Minibinder mutations against sulfopyruvate decarboxylase

A glycine lay at the heart of the binding site on sulfopyruvate decarboxylase, leaving a low spot on a helix among leucine and isoleucine side chains. The starting design, a 74-residue minibinder with four helices, laid its first helix across this glycine. All structures here were computed, so every effect on binding is a prediction and none was measured.

Target sequence: MATRVDGIKEIMKNIEDELVVCNIGVPSKELYKVKDRAKNFYMIGSMGLVSSIGLGLALNQDNTVVVIDGDGSVLMNMGSLVTIAQNQCPNLIWIVINNGAYGSTGNQDTYAKNLDLRKIAKDVGFENAYKFEDIDFNKALKSKKCMFIEYNLEPGNSKAPVIDLSPEEIRDRFMNEIIN

Starting binder sequence: DRTMFLRILIVTAADILEIAADEEEQEELIDEIAIQLFGEKLEDFSEEDREEVLDGGEDFHDGNINFREYFRKH

Co-folded model of the target and the binder:
């Protein structure tokens, strides 16, 4: 059964020069374990803002920006769906992992478990909203189309190391890849 | 380039206005992102930069600007 870390592996198989911005917490630790790069930005602080950072990046530089988000994060900031749909950037690929659970403890279902996030994205105005299993992700990366991608996966956290980089190191290496 | 980073913060500030419960939480959340992007709290920005972030975020939140159009002009 495929979980979030398996989904991240699949996403990163196709990543070459793209910028990746990843949701706070275990998702970022899993990305760090799977394929750490200078072009990865690991969110810290409050949940719900990874998509805002992704939009800001896409609007202000030309590299493709891949956002790895979660259903809980989207529920914290549902307004981001409308904001991004109104500012659809051809270099923005927004992937929302929908595993229906709030992580490692408690096993509480998110309200998104019963939602079709792809349909909601389409209804608020995304021209290109898909489920991950229905697309060729490598083609999506090269499409020059703003994409909302719902990635349905099983709940579960993998055993991932602490990110052995300071917030300053993450920021500085990431920004060097954009400026240079 | 500080201009690009300010623009990212403007986008984030607009979303924060939507999710923050009051002005105190709004400032705390904007500071979190400002520290992450700049290593500085908003109070450490120049008055001009701080006003641009807050005014830009409010203008978008109120429906007064489109980010693609605003940034294209500048």
């Amino acid at each position: 059964m495929a979980t979030r870390v398996d989904g991240i592996k699949e996403i990163m198989k196709n990543i070459e020069d793209e910028l990746v911005v990843c949701n706070i917490g275990v998702p970022s630790k899993e990305l760090y374990k799977v394929k750490d790069r200078a072009k990865n930005f690991y969110m810290i602080g409050s949940m719900g803002l990874v998509s805002s950072i992704g939009l800001g990046l896409a609007l202000n530089q030309d590299n493709t920006v891949v956002v790895i988000d979660g259903d809980g994060s989207v529920l914290m900031n549902m307004g981001s769906l409308v904001t991004i749909a109104q500012n659809q950037c051809p270099n923005l690929i927004w992937i929302v992992i929908n595993n229906g659970a709030y992580g490692s403890t408690g096993n509480q279902d998110t309200y998104a478990k019963n939602l079709d996030l792809r349909k909601i994205a389409k209804d608020v105005g995304f021209e290109n909203a898909y489920k991950f299993e229905d697309i060729d992700f490598n083609k999506a990366l090269k499409s020059k189309k703003c994409m909302f991608i719902e990635y349905n996966l099983e709940p579960g956290n993998s055993k991932a190391p602490v990110i052995d980089l300071s917030p300053e190191e993450i920021r500085d290496r990431f920004m060097n890849e954009i400026i240079n | 380039d500080r201009t690009m980073f300010l623009r990212i913060l403007i986008v984030t500030a607009a979303d924060i206005l939507e999710i923050a419960a009051d002005e105190e939480e709004q400032e705390e959340l904007i500071d979190e992102i400002a520290i992450q992007l700049f290593g500085e709290k908003l109070e450490d920005f120049s008055e001009e930069d701080r006003e641009e972030v807050l005014d830009g975020g409010e203008d978008f939140h109120d429906g007064n600007i489109n980010f693609r159009e605003y940034f294209r002009k500048h």

Each variant carried one mutation in the binder and was compared with the parent, meaning the best design up to that point.

F67Y added a hydroxyl to a ring in helix 4 that rested on target L59 and N87. The mutation was predicted to boost binding, and the variant became the parent. Tyrosine kept both contacts and the backbone hydrogen bond to N87, and also reached target L55. Its slightly longer side chain probably covered this leucine patch more fully.

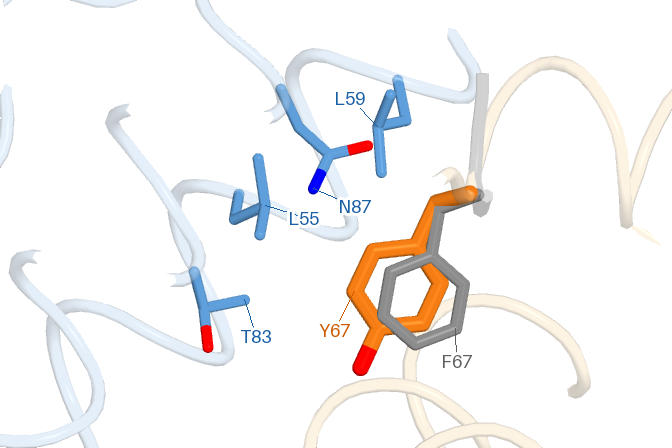
F67Y beside target L55, L59, T83 and N87, with the old side chain in gray, the new one in orange and target residues in blue. These views use one predicted model apiece and draw its polar contacts as dashes; some don't hold up in repeat predictions, and the text doesn't count them.

I65V shortened a loop residue that only grazed target N87. It was predicted to be harmless but offered no gain, so the parent stayed. Valine made no lasting contact, and the missing methyl group had apparently contributed little.

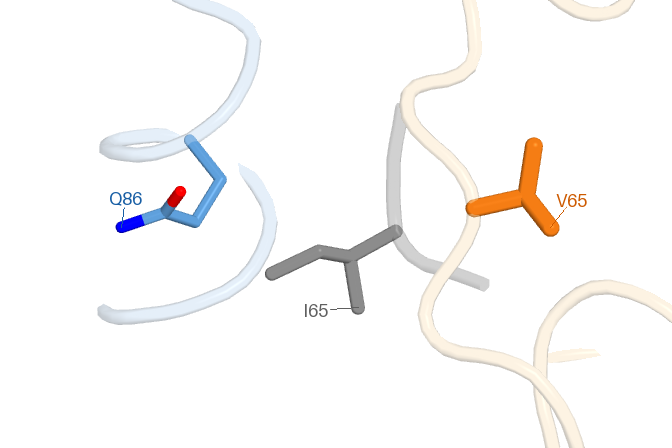
I65V near target Q86.

F71Y put a hydroxyl on another helix 4 ring, which lay against target L59. This variant ranked lower. The new tyrosine had no steady hold on the target, and binder Y67 lost its packing against L55, L59 and N87, although binder F60 now touched L59. The polar group may have fitted poorly here and displaced the helix.

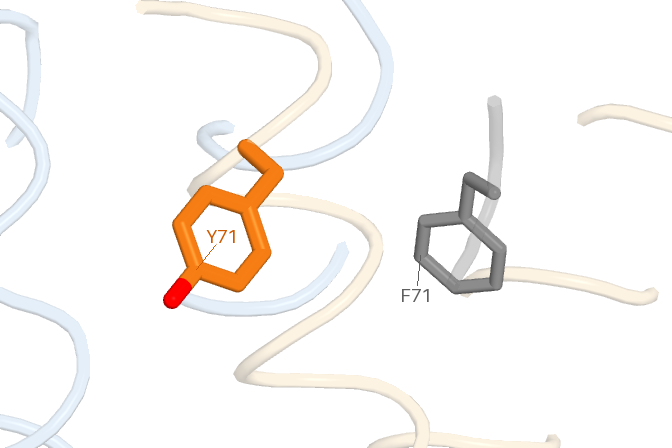
F71Y, with the parent laid onto the variant's pose and no target residue near enough to draw.

F5W enlarged a helix 1 residue whose only partner was target M175. It was predicted to be helpful and was carried forward with F67Y. Tryptophan spread across target F41, R171, F174 and M175. Binder M4 also reached M175, while binder Q36 gained packing on target M43 and a hydrogen bond to the backbone of Y42. The broad indole ring likely filled a largely nonpolar surface that phenylalanine had only begun to cover.

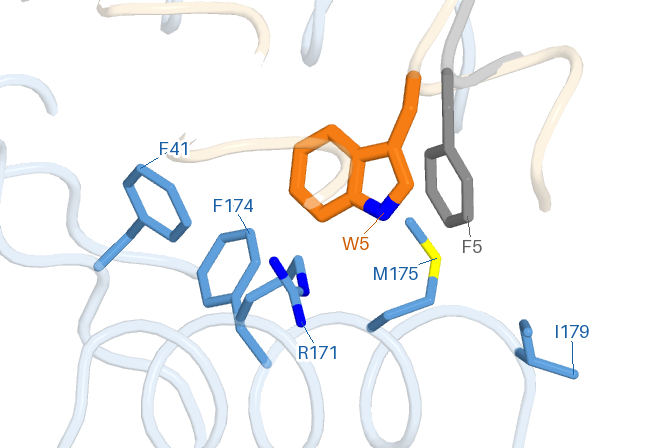
F5W with target F41, R171, F174, M175 and I179.

R7S replaced a helix 1 arginine that lay along target N60 and hydrogen-bonded to it. The change was predicted to diminish binding. Serine hardly reached N60, suggesting that a polar side chain also needed length to be useful here.

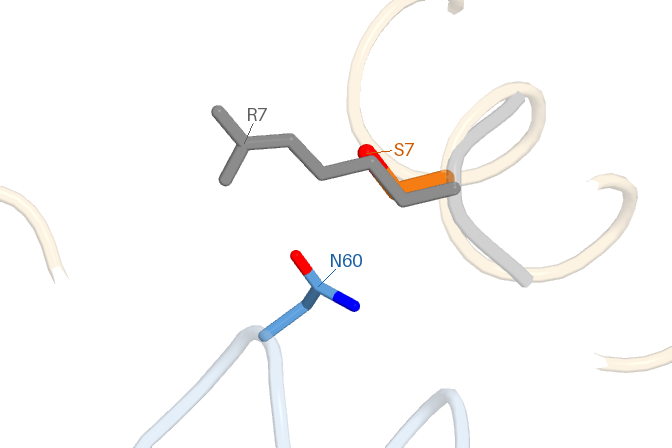
R7S next to target N60.

F38P placed proline in helix 2, where phenylalanine had brushed target R171. The variant ranked far lower. Proline brushed R171 too, while binder T12 moved from target L49 to I53 and binder D15 gained a hydrogen bond to target N77. These shifts did not explain the drop. Proline cannot donate a helical backbone hydrogen bond, and losing the ring may also have loosened the binder's own packing.

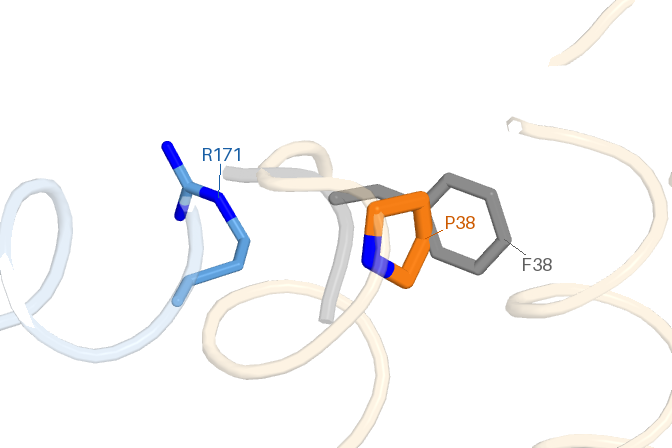
F38P near target R171.

I8Y introduced an aromatic ring in helix 1, where isoleucine sat on target I53, G56 and L57. It was predicted to be very harmful. The variant could not be placed on the target with confidence, so its contacts were unknown. Most likely the hollow over G56 was too shallow for tyrosine.

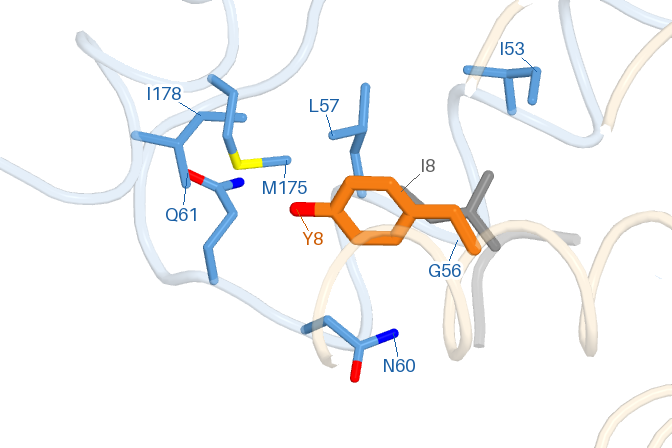
I8Y among target I53, G56, L57, N60, Q61, M175 and I178.

G39K gave a long, charged side chain to a loop position that had made only glancing contact with target R171. Binding was predicted to diminish sharply. Lysine formed a salt bridge with target E168, but binder M4 lost target N60 and M175, and binder W5 lost target F41. The turn may have depended on backbone angles that glycine adopts easily, a cost that an exposed salt bridge would not repay.

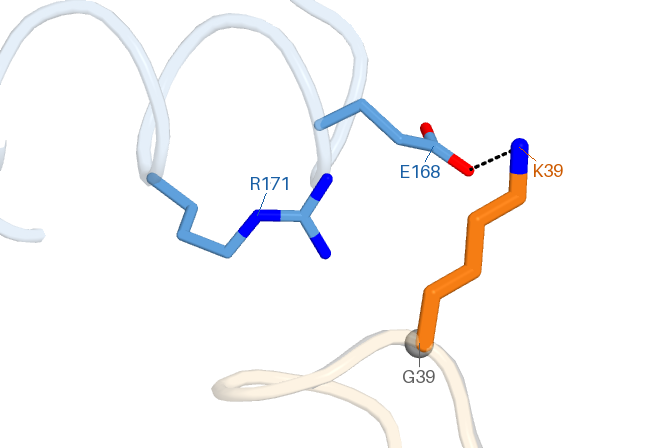
G39K with target E168 and R171.

D1S removed the negative side chain from the binder's first residue, which skimmed target M175 and I179. The variant ranked level with the parent and was not kept. Serine still skimmed M175. Binder N66 gained a hydrogen bond to the backbone of target Q86, while M4 lost target N60 and W5 lost target F41, with no evident net effect.

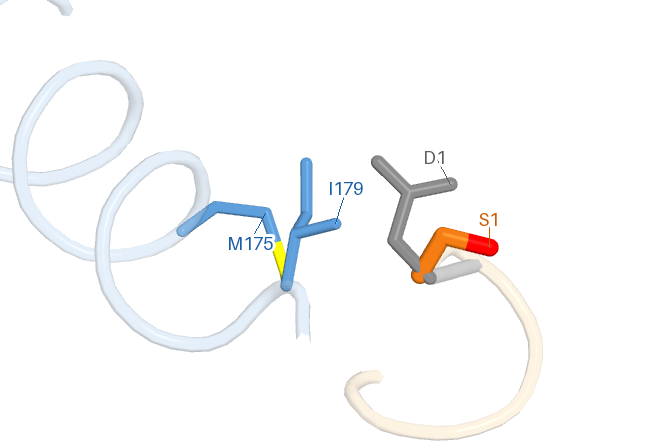
D1S near target M175 and I179.

W5I exchanged the tryptophan spanning target F41, R171, F174 and M175 for a smaller, branched residue. This was predicted to diminish binding. Isoleucine touched only M175, as the original phenylalanine had. The M4 contact with M175, the R7 hydrogen bond to N60 and the packing of binder Q36 on target F41 also disappeared. All three residues tried here were hydrophobic, so tryptophan's advantage probably came from its breadth.

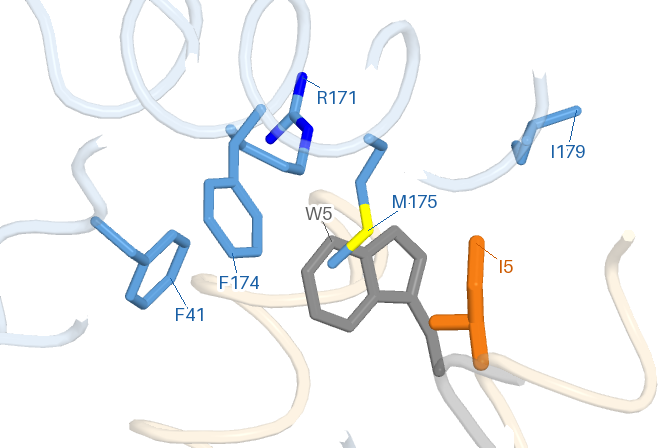
W5I with target F41, R171, F174, M175 and I179.

F60L altered a helix 3 residue that had touched target T83 in the starting design but had no steady target contact in the current parent. The variant ranked far higher and became the parent, now F5W/F60L/F67Y. Leucine made no steady contact either. Binder T12 moved from L49 to I53 and D15 hydrogen-bonded to N77, but the same shifts had accompanied F38P, so they could not by themselves explain the gain. Leucine may have let the binder's helices settle together better.

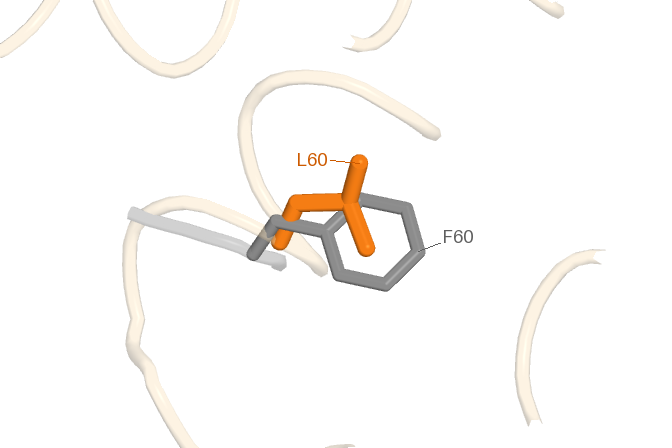
F60L, with no target residue close enough to be shown.

N66G removed a loop side chain that lightly touched target Q86 and N87. The ranking was essentially unchanged, and the parent was retained. Glycine had no lasting contact, and binder Y67 lost its backbone hydrogen bond to N87, which suggested that this bond was dispensable.

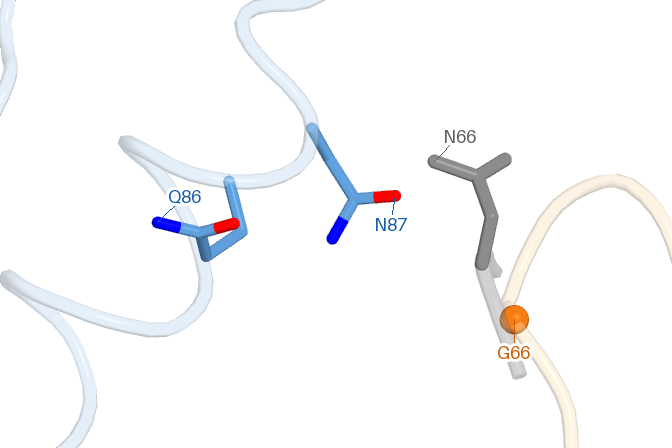
N66G beside target Q86 and N87.

M4S cut back a helix 1 methionine that lay across target N60, Q61, M175 and I178. The mutation was predicted to be harmful. Serine only grazed N60, binder W5 lost F41 and R171, and R7 lost its hydrogen bond to N60. Methionine's long, flexible chain probably both covered the target and steadied its neighbors.

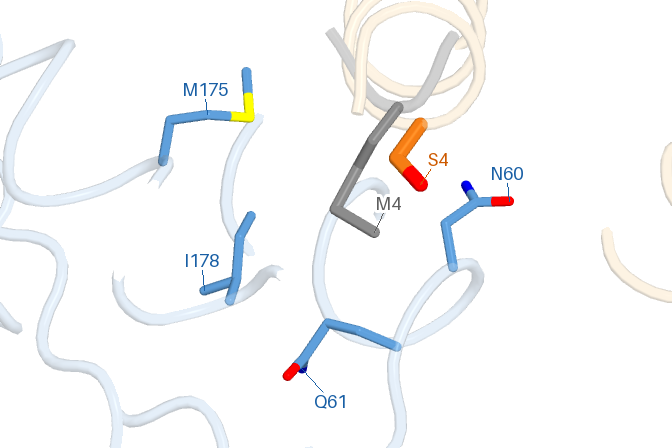
M4S with target N60, Q61, M175 and I178.

R68K swapped one positive residue for another in helix 4, where arginine leaned on target L59. It was predicted to be harmless, with no benefit, and was not adopted. Lysine barely met L59, so arginine's packing there seemed to matter little.

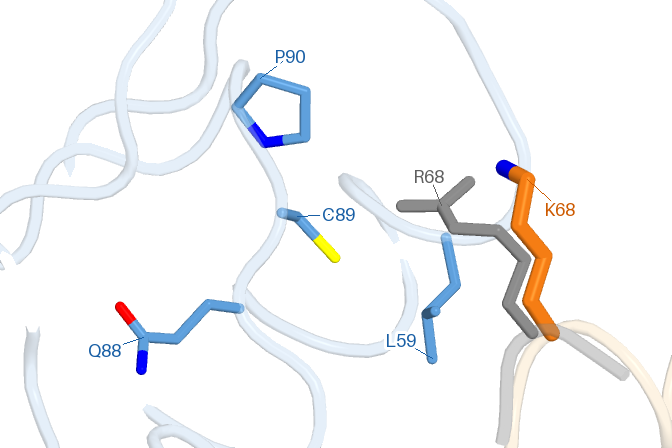
R68K near target L59, Q88, C89 and P90.

I19M put a longer, unbranched side chain at a helix 1 position that rested on target N77. The variant ranked about even with the parent, which stayed in place. Methionine kept N77 and added target L49, and binder E32 packed against target G45, but D15 lost its hydrogen bond to N77. The gains and the loss may have canceled.

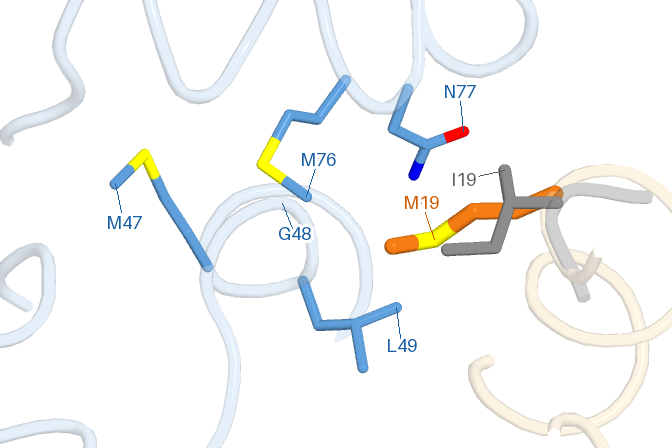
I19M with target M47, G48, L49, M76 and N77.

D1E lengthened the acidic first residue, which still only skimmed target M175 and I179. Predicted binding was unaffected, and the mutation was left out. Glutamate packed on both residues, but as with serine, the change appeared to count for little at this presumably mobile chain end.

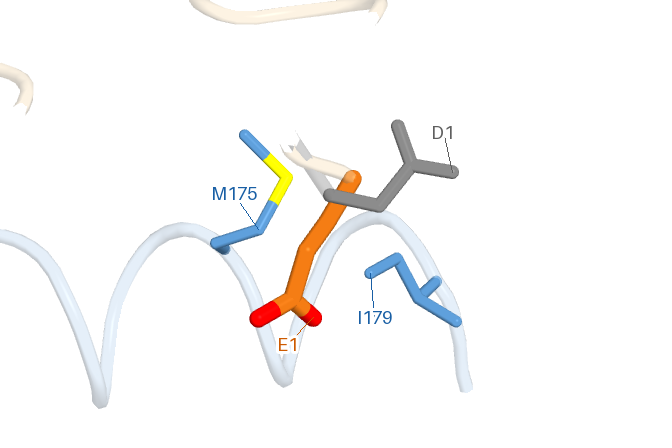
D1E beside target M175 and I179.

The best design overall was F5W/F60L/F67Y. It ranked far higher than the starting design, and its interface was predicted with confidence.

Final binder sequence: DRTMWLRILIVTAADILEIAADEEEQEELIDEIAIQLFGEKLEDFSEEDREEVLDGGEDLHDGNINYREYFRKH

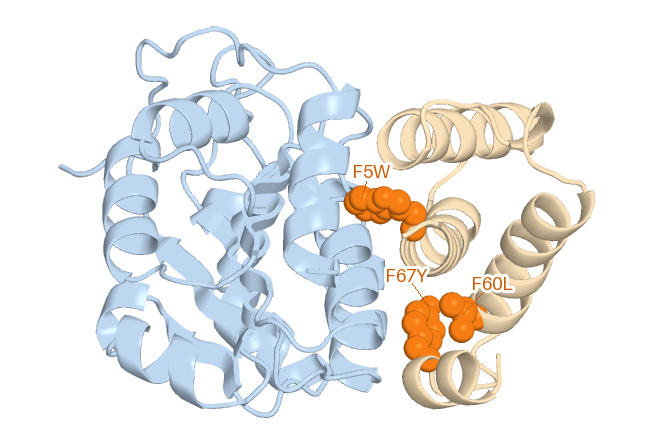
The final complex, with the target in pale blue, the binder in pale orange and the side chains that differ from the start as orange spheres.

The predictions favored a binder anchored by helix 1, with a long nonpolar side chain at position 4, a broad aromatic at 5 over target F41, F174 and M175, a long hydrogen-bond donor at 7 for target N60, and a compact hydrophobic residue at 8 over target G56. On helix 4 they favored tyrosine at 67 and phenylalanine at 71, both against target L59. Binder D15, E32 and Q36 supplied hydrogen bonds to target S52 and N77, S46, and the Y42 and I44 backbone respectively, though these binder residues were never mutated. Positions 1, 19, 65, 66 and 68 tolerated the substitutions tried.

Positions with little or no target contact also mattered, and the predictions preferred leucine at 60, phenylalanine at 38 and glycine at 39. They argued against shrinking residues 4, 5 or 7, putting a bulky ring at 8, adding a hydroxyl at 71, placing proline at 38 in helix 2, or trading the loop glycine for a salt bridge.